Varying a minibinder against a Paenibacillus SCP2 domain

The target is an SCP2 domain-containing protein from Paenibacillus.

Target sequence: MGIRDEVEQIVQKINGKPERIRSLQAVYQFNLGNGEFLQVKFHGGQAELFDGTPHKADCRIILSEETFRKLLNNQLNAIAAYMSGALKVEGKLSLAFKLADVLKACF

Starting binder: NIIKEGAKVILDILATKTEEELKIVAKILIKPILASDDAEDLIMRILFSARIKILNEAKKQGVSPDDPNTAPGRLHKNHKFLVSQIIKLFDAAN

Predicted starting complex, target first:
Amino acid sequence: MGIRDEVEQIVQKINGKPERIRSLQAVYQFNLGNGEFLQVKFHGGQAELFDGTPHKADCRIILSEETFRKLLNNQLNAIAAYMSGALKVEGKLSLAFKLADVLKACF
Amino acid sequence: NIIKEGAKVILDILATKTEEELKIVAKILIKPILASDDAEDLIMRILFSARIKILNEAKKQGVSPDDPNTAPGRLHKNHKFLVSQIIKLFDAAN
Repeated sequence: MGIRDEVEQIVQKINGKPERIRSLQAVYQFNLGNGEFLQVKFHGGQAELFDGTPHKADCRIILSEETFRKLLNNQLNAIAAYMSGALKVEGKLSLAFKLADVLKACF
Repeated sequence: NIIKEGAKVILDILATKTEEELKIVAKILIKPILASDDAEDLIMRILFSARIKILNEAKKQGVSPDDPNTAPGRLHKNHKFLVSQIIKLFDAAN
């Protein structure tokens, strides 16, 4: 299963529990380090996946595809990953940690 | 700048405090982290900057940052411990 399909499945899980994202309004951009980008937009109590960079990102997270899979599957502590350099963040760190909290709630 | 000065304070704490004292430091730091997005951002960047300074010093001395018998190695061990305590408190609050 490709990374885009894995993100789509997680987005569907997130949308199944909208109370956690009801007030979240942000565009997250994931830079996978090979020229590949994905965005997840949170708006109106929903999350939506986009290919590439069609929107202005509020939080840009740079990480490998392997690290991203761990994040998506609640196998990565985001604070620990930031401290080790396994993920890099452009924009507010609190948005990145909020995303990790949203993902944790799906498990 | 405040991140650079904060990192120096953290390095001094890591050099002079026991693990029990570092648990207390984590309890002090977690309060502003939980109260403010701006404080969370600043404190996490300060902690990251302190780690980078430790790694740079280990490289400068030609020692492994994972060797606890060296000054940079002891600092790195205490940094990991402090971060682990902050993670525990953060996770317990969320």

All structures and binding effects described here are computed predictions, not laboratory measurements.

1. What does D41L+M44L do to the starting binder? Its Asp41 hydrogen-bonds to the backbone of target Leu93, and its Met44 lies against target Ile79, Met83, Leu93 and Phe97. Prediction: The modelled interface deteriorates sharply, and the binder cannot be placed reliably. Leucine cannot make aspartate's hydrogen bond, but either substitution could be responsible.

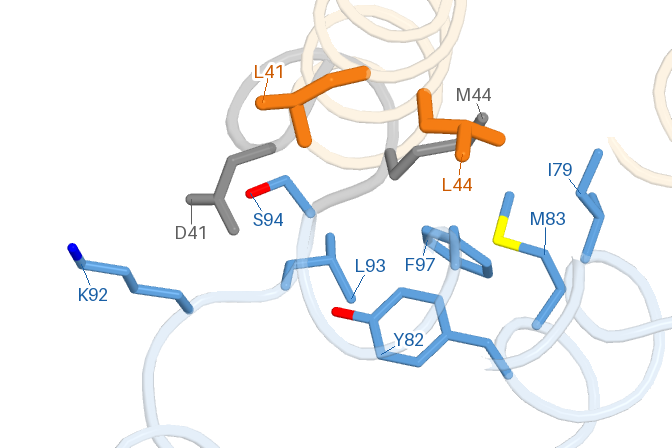
D41L+M44L near target Ile79, Met83, Leu93 and Phe97, with old side chains gray, new ones orange and target residues blue. Throughout, dashed lines are the polar contacts of just the one model drawn; only those that persist from model to model count as bonds in the text.

2. How does D38E fare, given that binder Asp38 forms a salt bridge with target Lys92? Prediction: It is expected to be a stronger binder and becomes the current lead. Glu38 has no lasting target contact, so the contacts do not explain the gain. Glutamate's greater preference for helices may help.

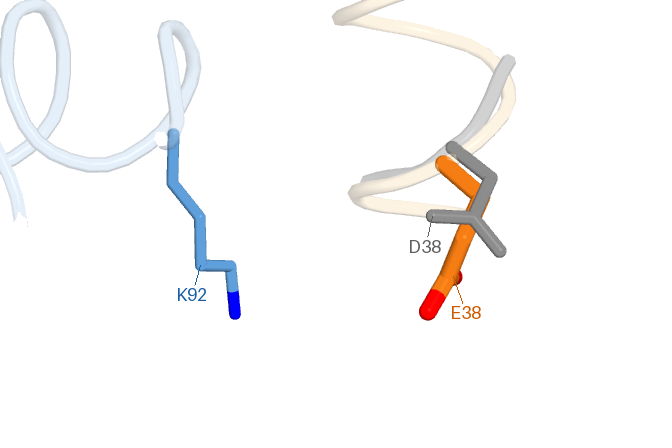
D38E beside target Lys92.

3. What about I87T, where binder Ile87 rests against target Asn77, Ile79 and Ala80? Prediction: Binding is predicted to weaken greatly, with no dependable binding arrangement. The smaller, more polar threonine probably covers this mostly nonpolar patch poorly.

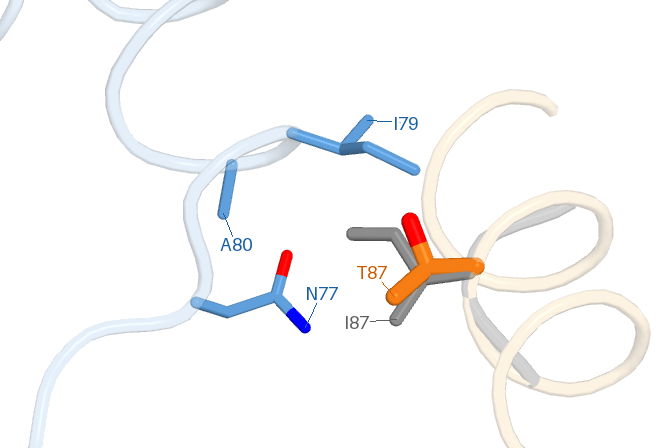
I87T overlaid on the earlier pose, with target Asn77, Ile79 and Ala80.

4. What follows from R51I+F90M? Binder Arg51 lies along target Met83 and Ser84 and hydrogen-bonds to their backbone, while binder Phe90 touches target Ile79. Prediction: This mutant is expected to be a much weaker binder, and its placement is uncertain. Losing arginine's hydrogen bonds, the aromatic ring or both could account for this.

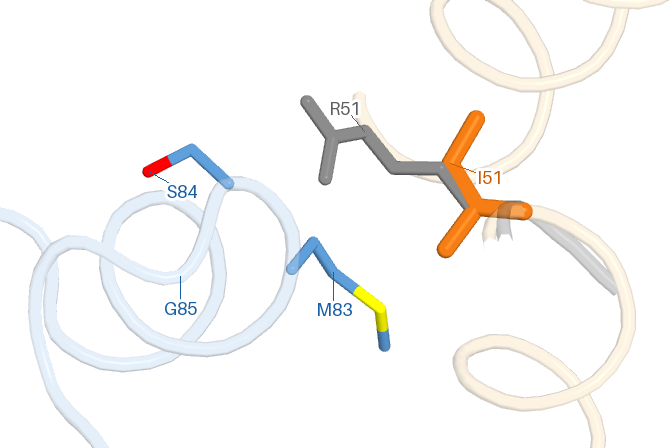
R51I overlaid on the earlier pose, with target Met83, Ser84 and Gly85.

5. What does R45Y change? Binder Arg45 hydrogen-bonds to the backbone of target Gly91 and leans on target Leu93. Prediction: The modelled interface deteriorates severely, leaving no trustworthy geometry. A rigid tyrosine probably cannot reach the target's loop backbone as flexible arginine does.

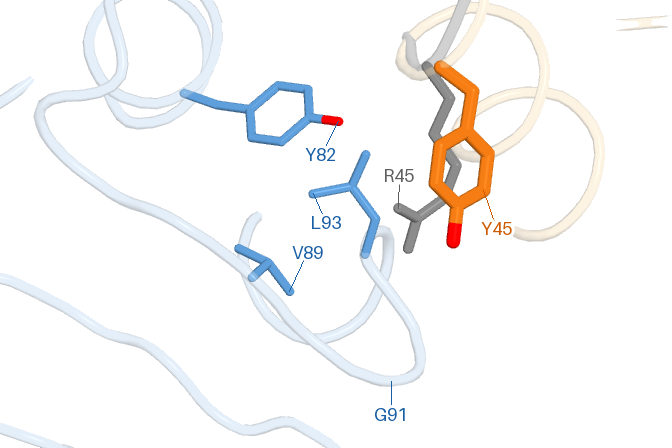
R45Y overlaid on the earlier pose, with target Tyr82, Val89, Gly91 and Leu93.

6. Does N94Y matter, when the binder's terminal Asn94 only grazes target Asp101 and Lys104? Prediction: It is predicted to weaken binding substantially. Tyr94 settles against target Asp101, while binder Arg51 loses its hydrogen bond to the backbone of target Ser84. The bulky ring may shift the binder enough to disturb contacts elsewhere.

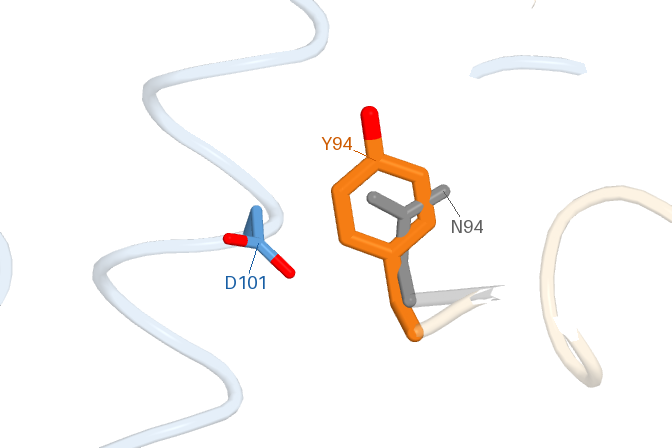
N94Y beside target Asp101.

7. How does M44I+R51M compare with the current lead? There, binder Met44 touches target Ile79, Met83 and Phe97, and binder Arg51 hydrogen-bonds to the backbone of target Met83 and Ser84. Prediction: A far weaker binder is expected, with no settled position on the target. Branched isoleucine may fit poorly, and methionine lacks arginine's hydrogen-bond donors, but the effects cannot be separated.

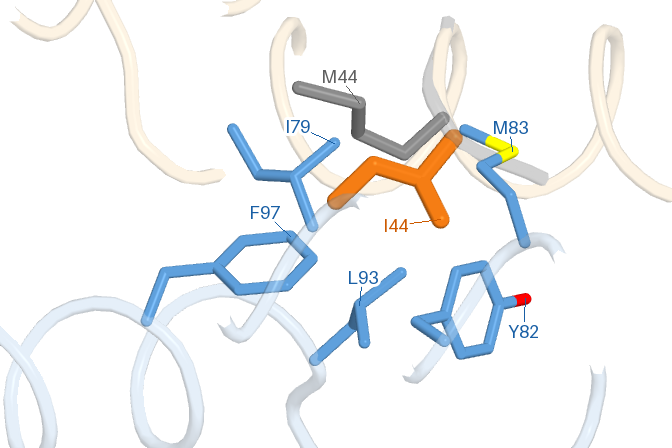
M44I overlaid on the earlier pose, with target Ile79, Met83 and Phe97.

8. What happens with M44Y, which puts a ring where binder Met44 meets target Ile79, Met83 and Phe97? Prediction: The modelled interface deteriorates markedly. Tyr44 reaches the same residues, but binder Glu40 loses contact with target Phe97. Placing a polar hydroxyl in this greasy patch may be costly.

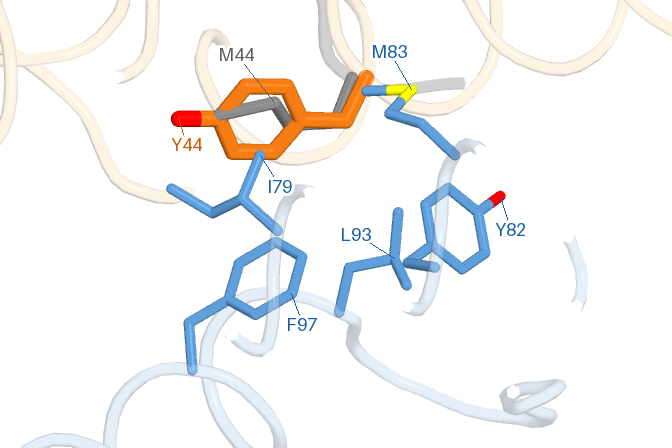
M44Y among target Ile79, Tyr82, Met83, Leu93 and Phe97.

9. What is the effect of D37L+D91L? Binder Asp37 touches target Ser94, and binder Asp91 hydrogen-bonds to target Asn77. Prediction: The pair is predicted to weaken binding greatly, and no reliable complex emerges. These polar target sites may suit leucine poorly, though neither substitution is tested alone.

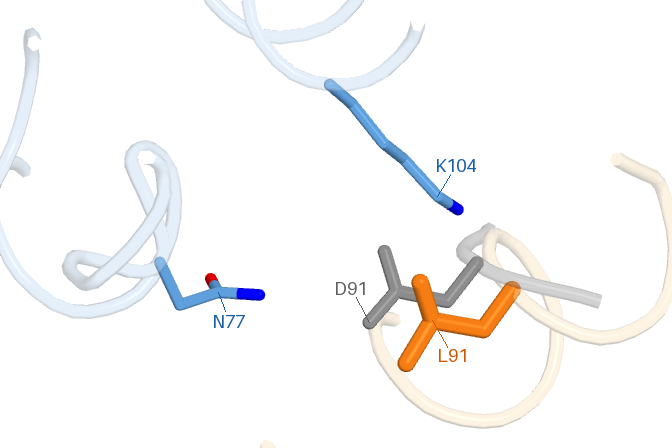
D91L overlaid on the earlier pose, with target Asn77 and Lys104.

10. Where does E40D+R45P rank? Binder Glu40 contacts target Ser94 and Phe97, while binder Arg45 engages target Leu93 and the Gly91 backbone. Prediction: It is expected to be a weaker binder. It sits differently on the target, and neither new residue holds a consistent contact. Proline may distort the binder's third helix, and aspartate may be too short to reach.

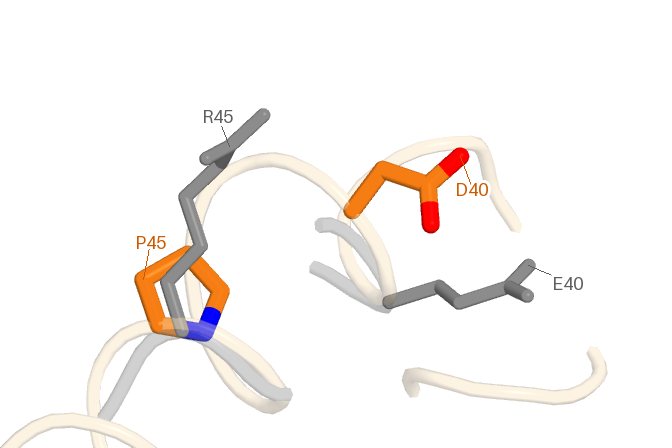
E40D+R45P with the old binder overlaid on the new pose and no target residue near enough to draw.

11. What comes of D41L+F48V? Binder Asp41 touches and hydrogen-bonds to target Leu93 and Ser94, and binder Phe48 lies against target Tyr82 and Met83. Prediction: Binding is predicted to weaken sharply, and the binder's position is unresolved. Both mutants containing D41L so far fare badly, which casts suspicion on it, although valine also offers less packing surface than phenylalanine.

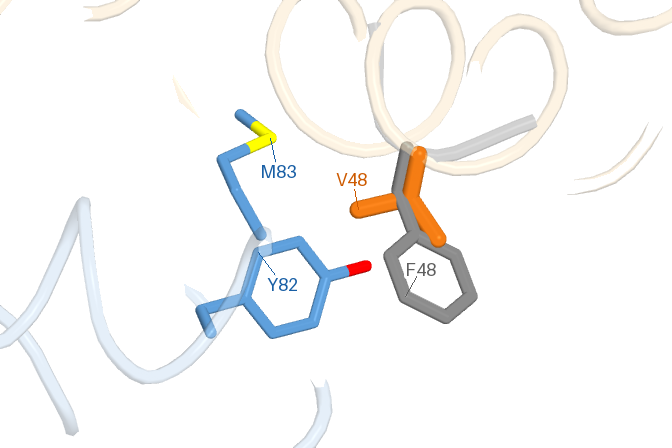
F48V overlaid on the earlier pose, with target Tyr82 and Met83.

12. How does E40I+M44F perform? Binder Glu40 sits against target Ser94 and Phe97, and binder Met44 against target Ile79, Met83 and Phe97. Prediction: The modelled interface improves, and this mutant, which retains D38E, becomes the current lead. Ile40 keeps glutamate's partners, while Phe44 touches target Ile79 and Phe97. Binder Arg45 gains a hydrogen bond to the backbone of target Val89, though some packing against target Leu93 and Asn77 is lost. More nonpolar surface around target Phe97 may help, but this comparison cannot divide the credit.

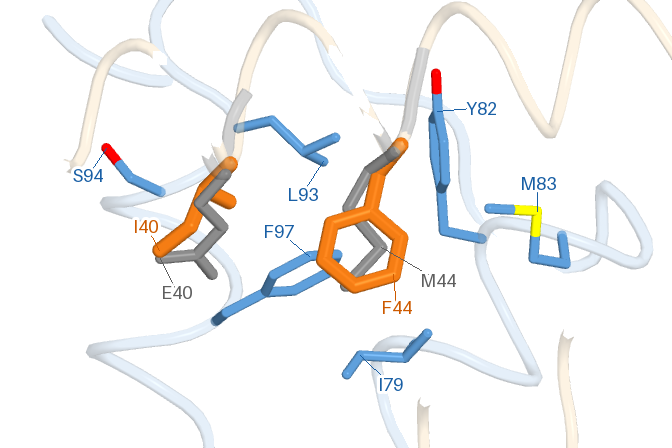
E40I+M44F near target Ile79, Met83, Ser94 and Phe97.

13. What does I40R+R51H do? Binder Ile40 contacts target Ser94 and Phe97, while binder Arg51 touches target Met83 and Ser84 and hydrogen-bonds to the Met83 backbone. Prediction: A much weaker binder is expected. Both new side chains merely brush those partners, and binder Asp41 and Arg45 lose their hydrogen bonds to target Leu93 and Val89, respectively. A charge beside target Phe97 and histidine's short reach are both plausible causes.

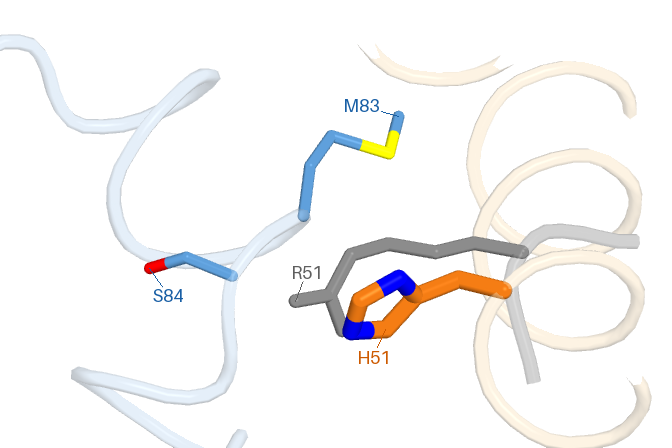
R51H beside target Met83 and Ser84.

14. What if F44M restores methionine where binder Phe44 touches target Ile79 and Phe97? Prediction: Modelled binding is essentially unchanged, so the current lead keeps Phe44. Met44 also reaches target Met83 and Leu93, while binder Arg45 loses its bond to target Val89. Either side chain seems to serve, which points to E40I as the source of the gain in mutant 12.

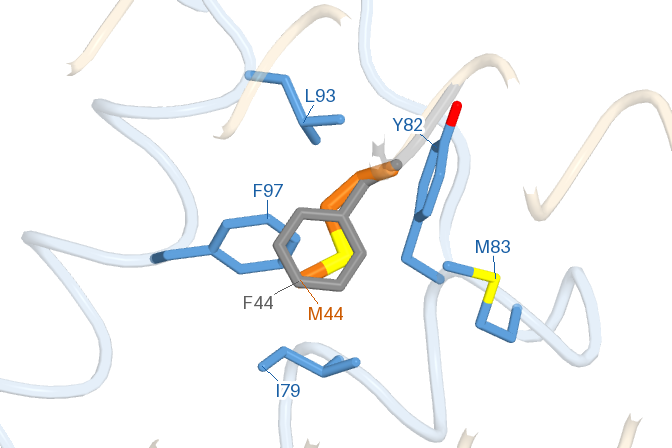
F44M among target Ile79, Tyr82, Met83, Leu93 and Phe97.

15. How does the conservative pair D37E+I87L fare? Binder Asp37 touches target Ser94, and binder Ile87 touches target Ile79 and Ala80. Prediction: The modelled interface deteriorates greatly. Both new residues keep the same partners, so the contacts offer no explanation. Exact side-chain shape may matter at one or both sites.

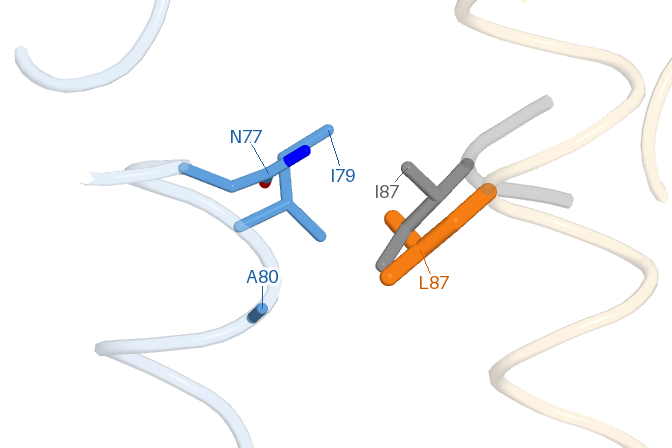
I87L beside target Asn77, Ile79 and Ala80.

16. What results from F44M+F90Y? Binder Phe44 contacts target Ile79 and Phe97, and binder Phe90 also rests on Ile79. Prediction: The pair is predicted to strengthen binding and becomes the current lead. Tyr90 keeps the Ile79 contact while touching and hydrogen-bonding to target Asp101. Met44 meets target Ile79, Met83 and Phe97, and binder Asp37 gains a salt bridge with target Lys98. Since F44M alone is neutral, the gain probably comes from tyrosine, whose hydroxyl finds a polar partner here.

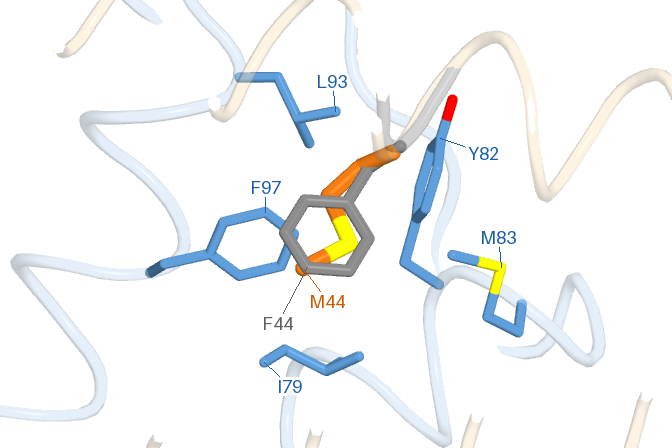
F44M with target Ile79, Met83 and Phe97 nearby.

17. What about M44W+F48I? Binder Met44 lies against target Ile79, Met83 and Phe97, and binder Phe48 against target Tyr82 and Met83. Prediction: This is expected to be a far weaker binder. The new residues keep those partners and Trp44 adds target Leu93, but binder Arg45, Arg51 and Ile87 each lose some packing. Tryptophan may wedge the surfaces apart, or isoleucine may replace the ring poorly.

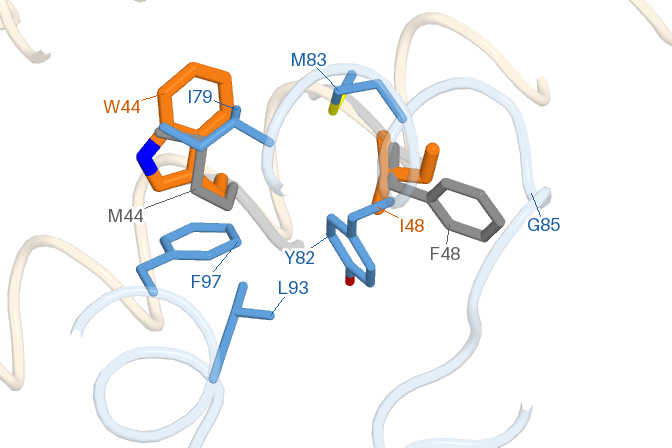
M44W+F48I near target Ile79, Tyr82, Met83, Leu93 and Phe97.

18. How does D37H+D41L compare? Binder Asp37 touches target Ser94 and pairs with target Lys98, while binder Asp41 hydrogen-bonds to the backbone of target Leu93. Prediction: Binding is predicted to weaken severely, with no credible placement of the binder. Removing the carboxylates probably costs the salt bridge and the hydrogen bond, though their shares are unknown.

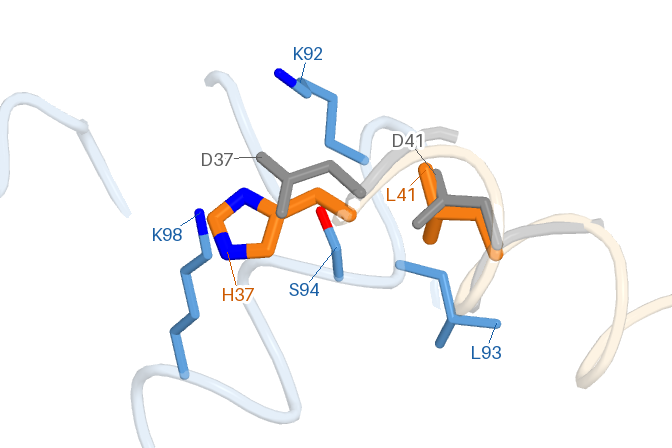
D37H+D41L overlaid on the earlier pose, with target Lys92, Leu93, Ser94 and Lys98.

The best design overall is mutant 16, which carries D38E+E40I+F90Y relative to the start. It is expected to be a much stronger binder than the starting design, and its interface is modelled with confidence.

Final binder: NIIKEGAKVILDILATKTEEELKIVAKILIKPILASDEAIDLIMRILFSARIKILNEAKKQGVSPDDPNTAPGRLHKNHKFLVSQIIKLYDAAN

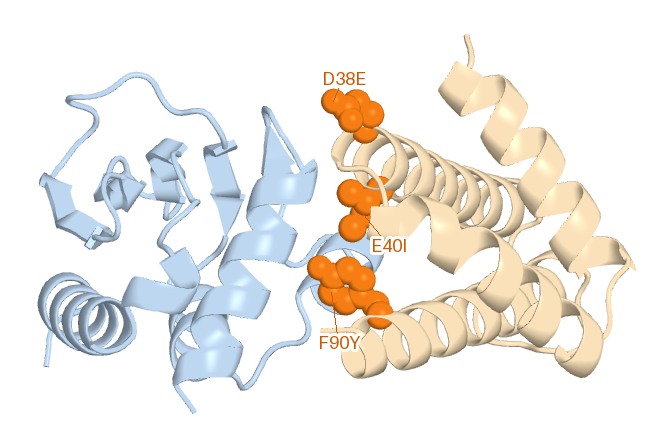
The final complex, with the target pale blue, the binder pale orange and side chains that differ from the start as orange spheres.

The predictions favor a binder that covers target Ile79, Ala80, Tyr82, Met83 and Phe97 with well-fitted nonpolar side chains. Binder Ile40, Met44, Leu47 and Phe48 supply these from the third helix, and Val83 and Ile87 from the fourth. Position 40 appears to prefer isoleucine to glutamate, and position 44 accepts methionine or phenylalanine.

Around that core, the favored design has specific polar pairings. Binder Asp41, Arg45 and Arg51 hydrogen-bond to the target backbone at Leu93, Gly91 and Met83, respectively. Binder Asp37 pairs with target Lys98, binder Tyr90 with target Asp101, and binder Asp91 with target Asn77. Glutamate is favored over aspartate at binder position 38 despite making no steady contact.

The predictions argue against tyrosine at binder positions 44, 45 and 94, and against threonine at 87. They also disfavor every mutant that replaces binder Asp37, Asp41, Phe48, Arg51 or Asp91, although that evidence comes only from paired substitutions.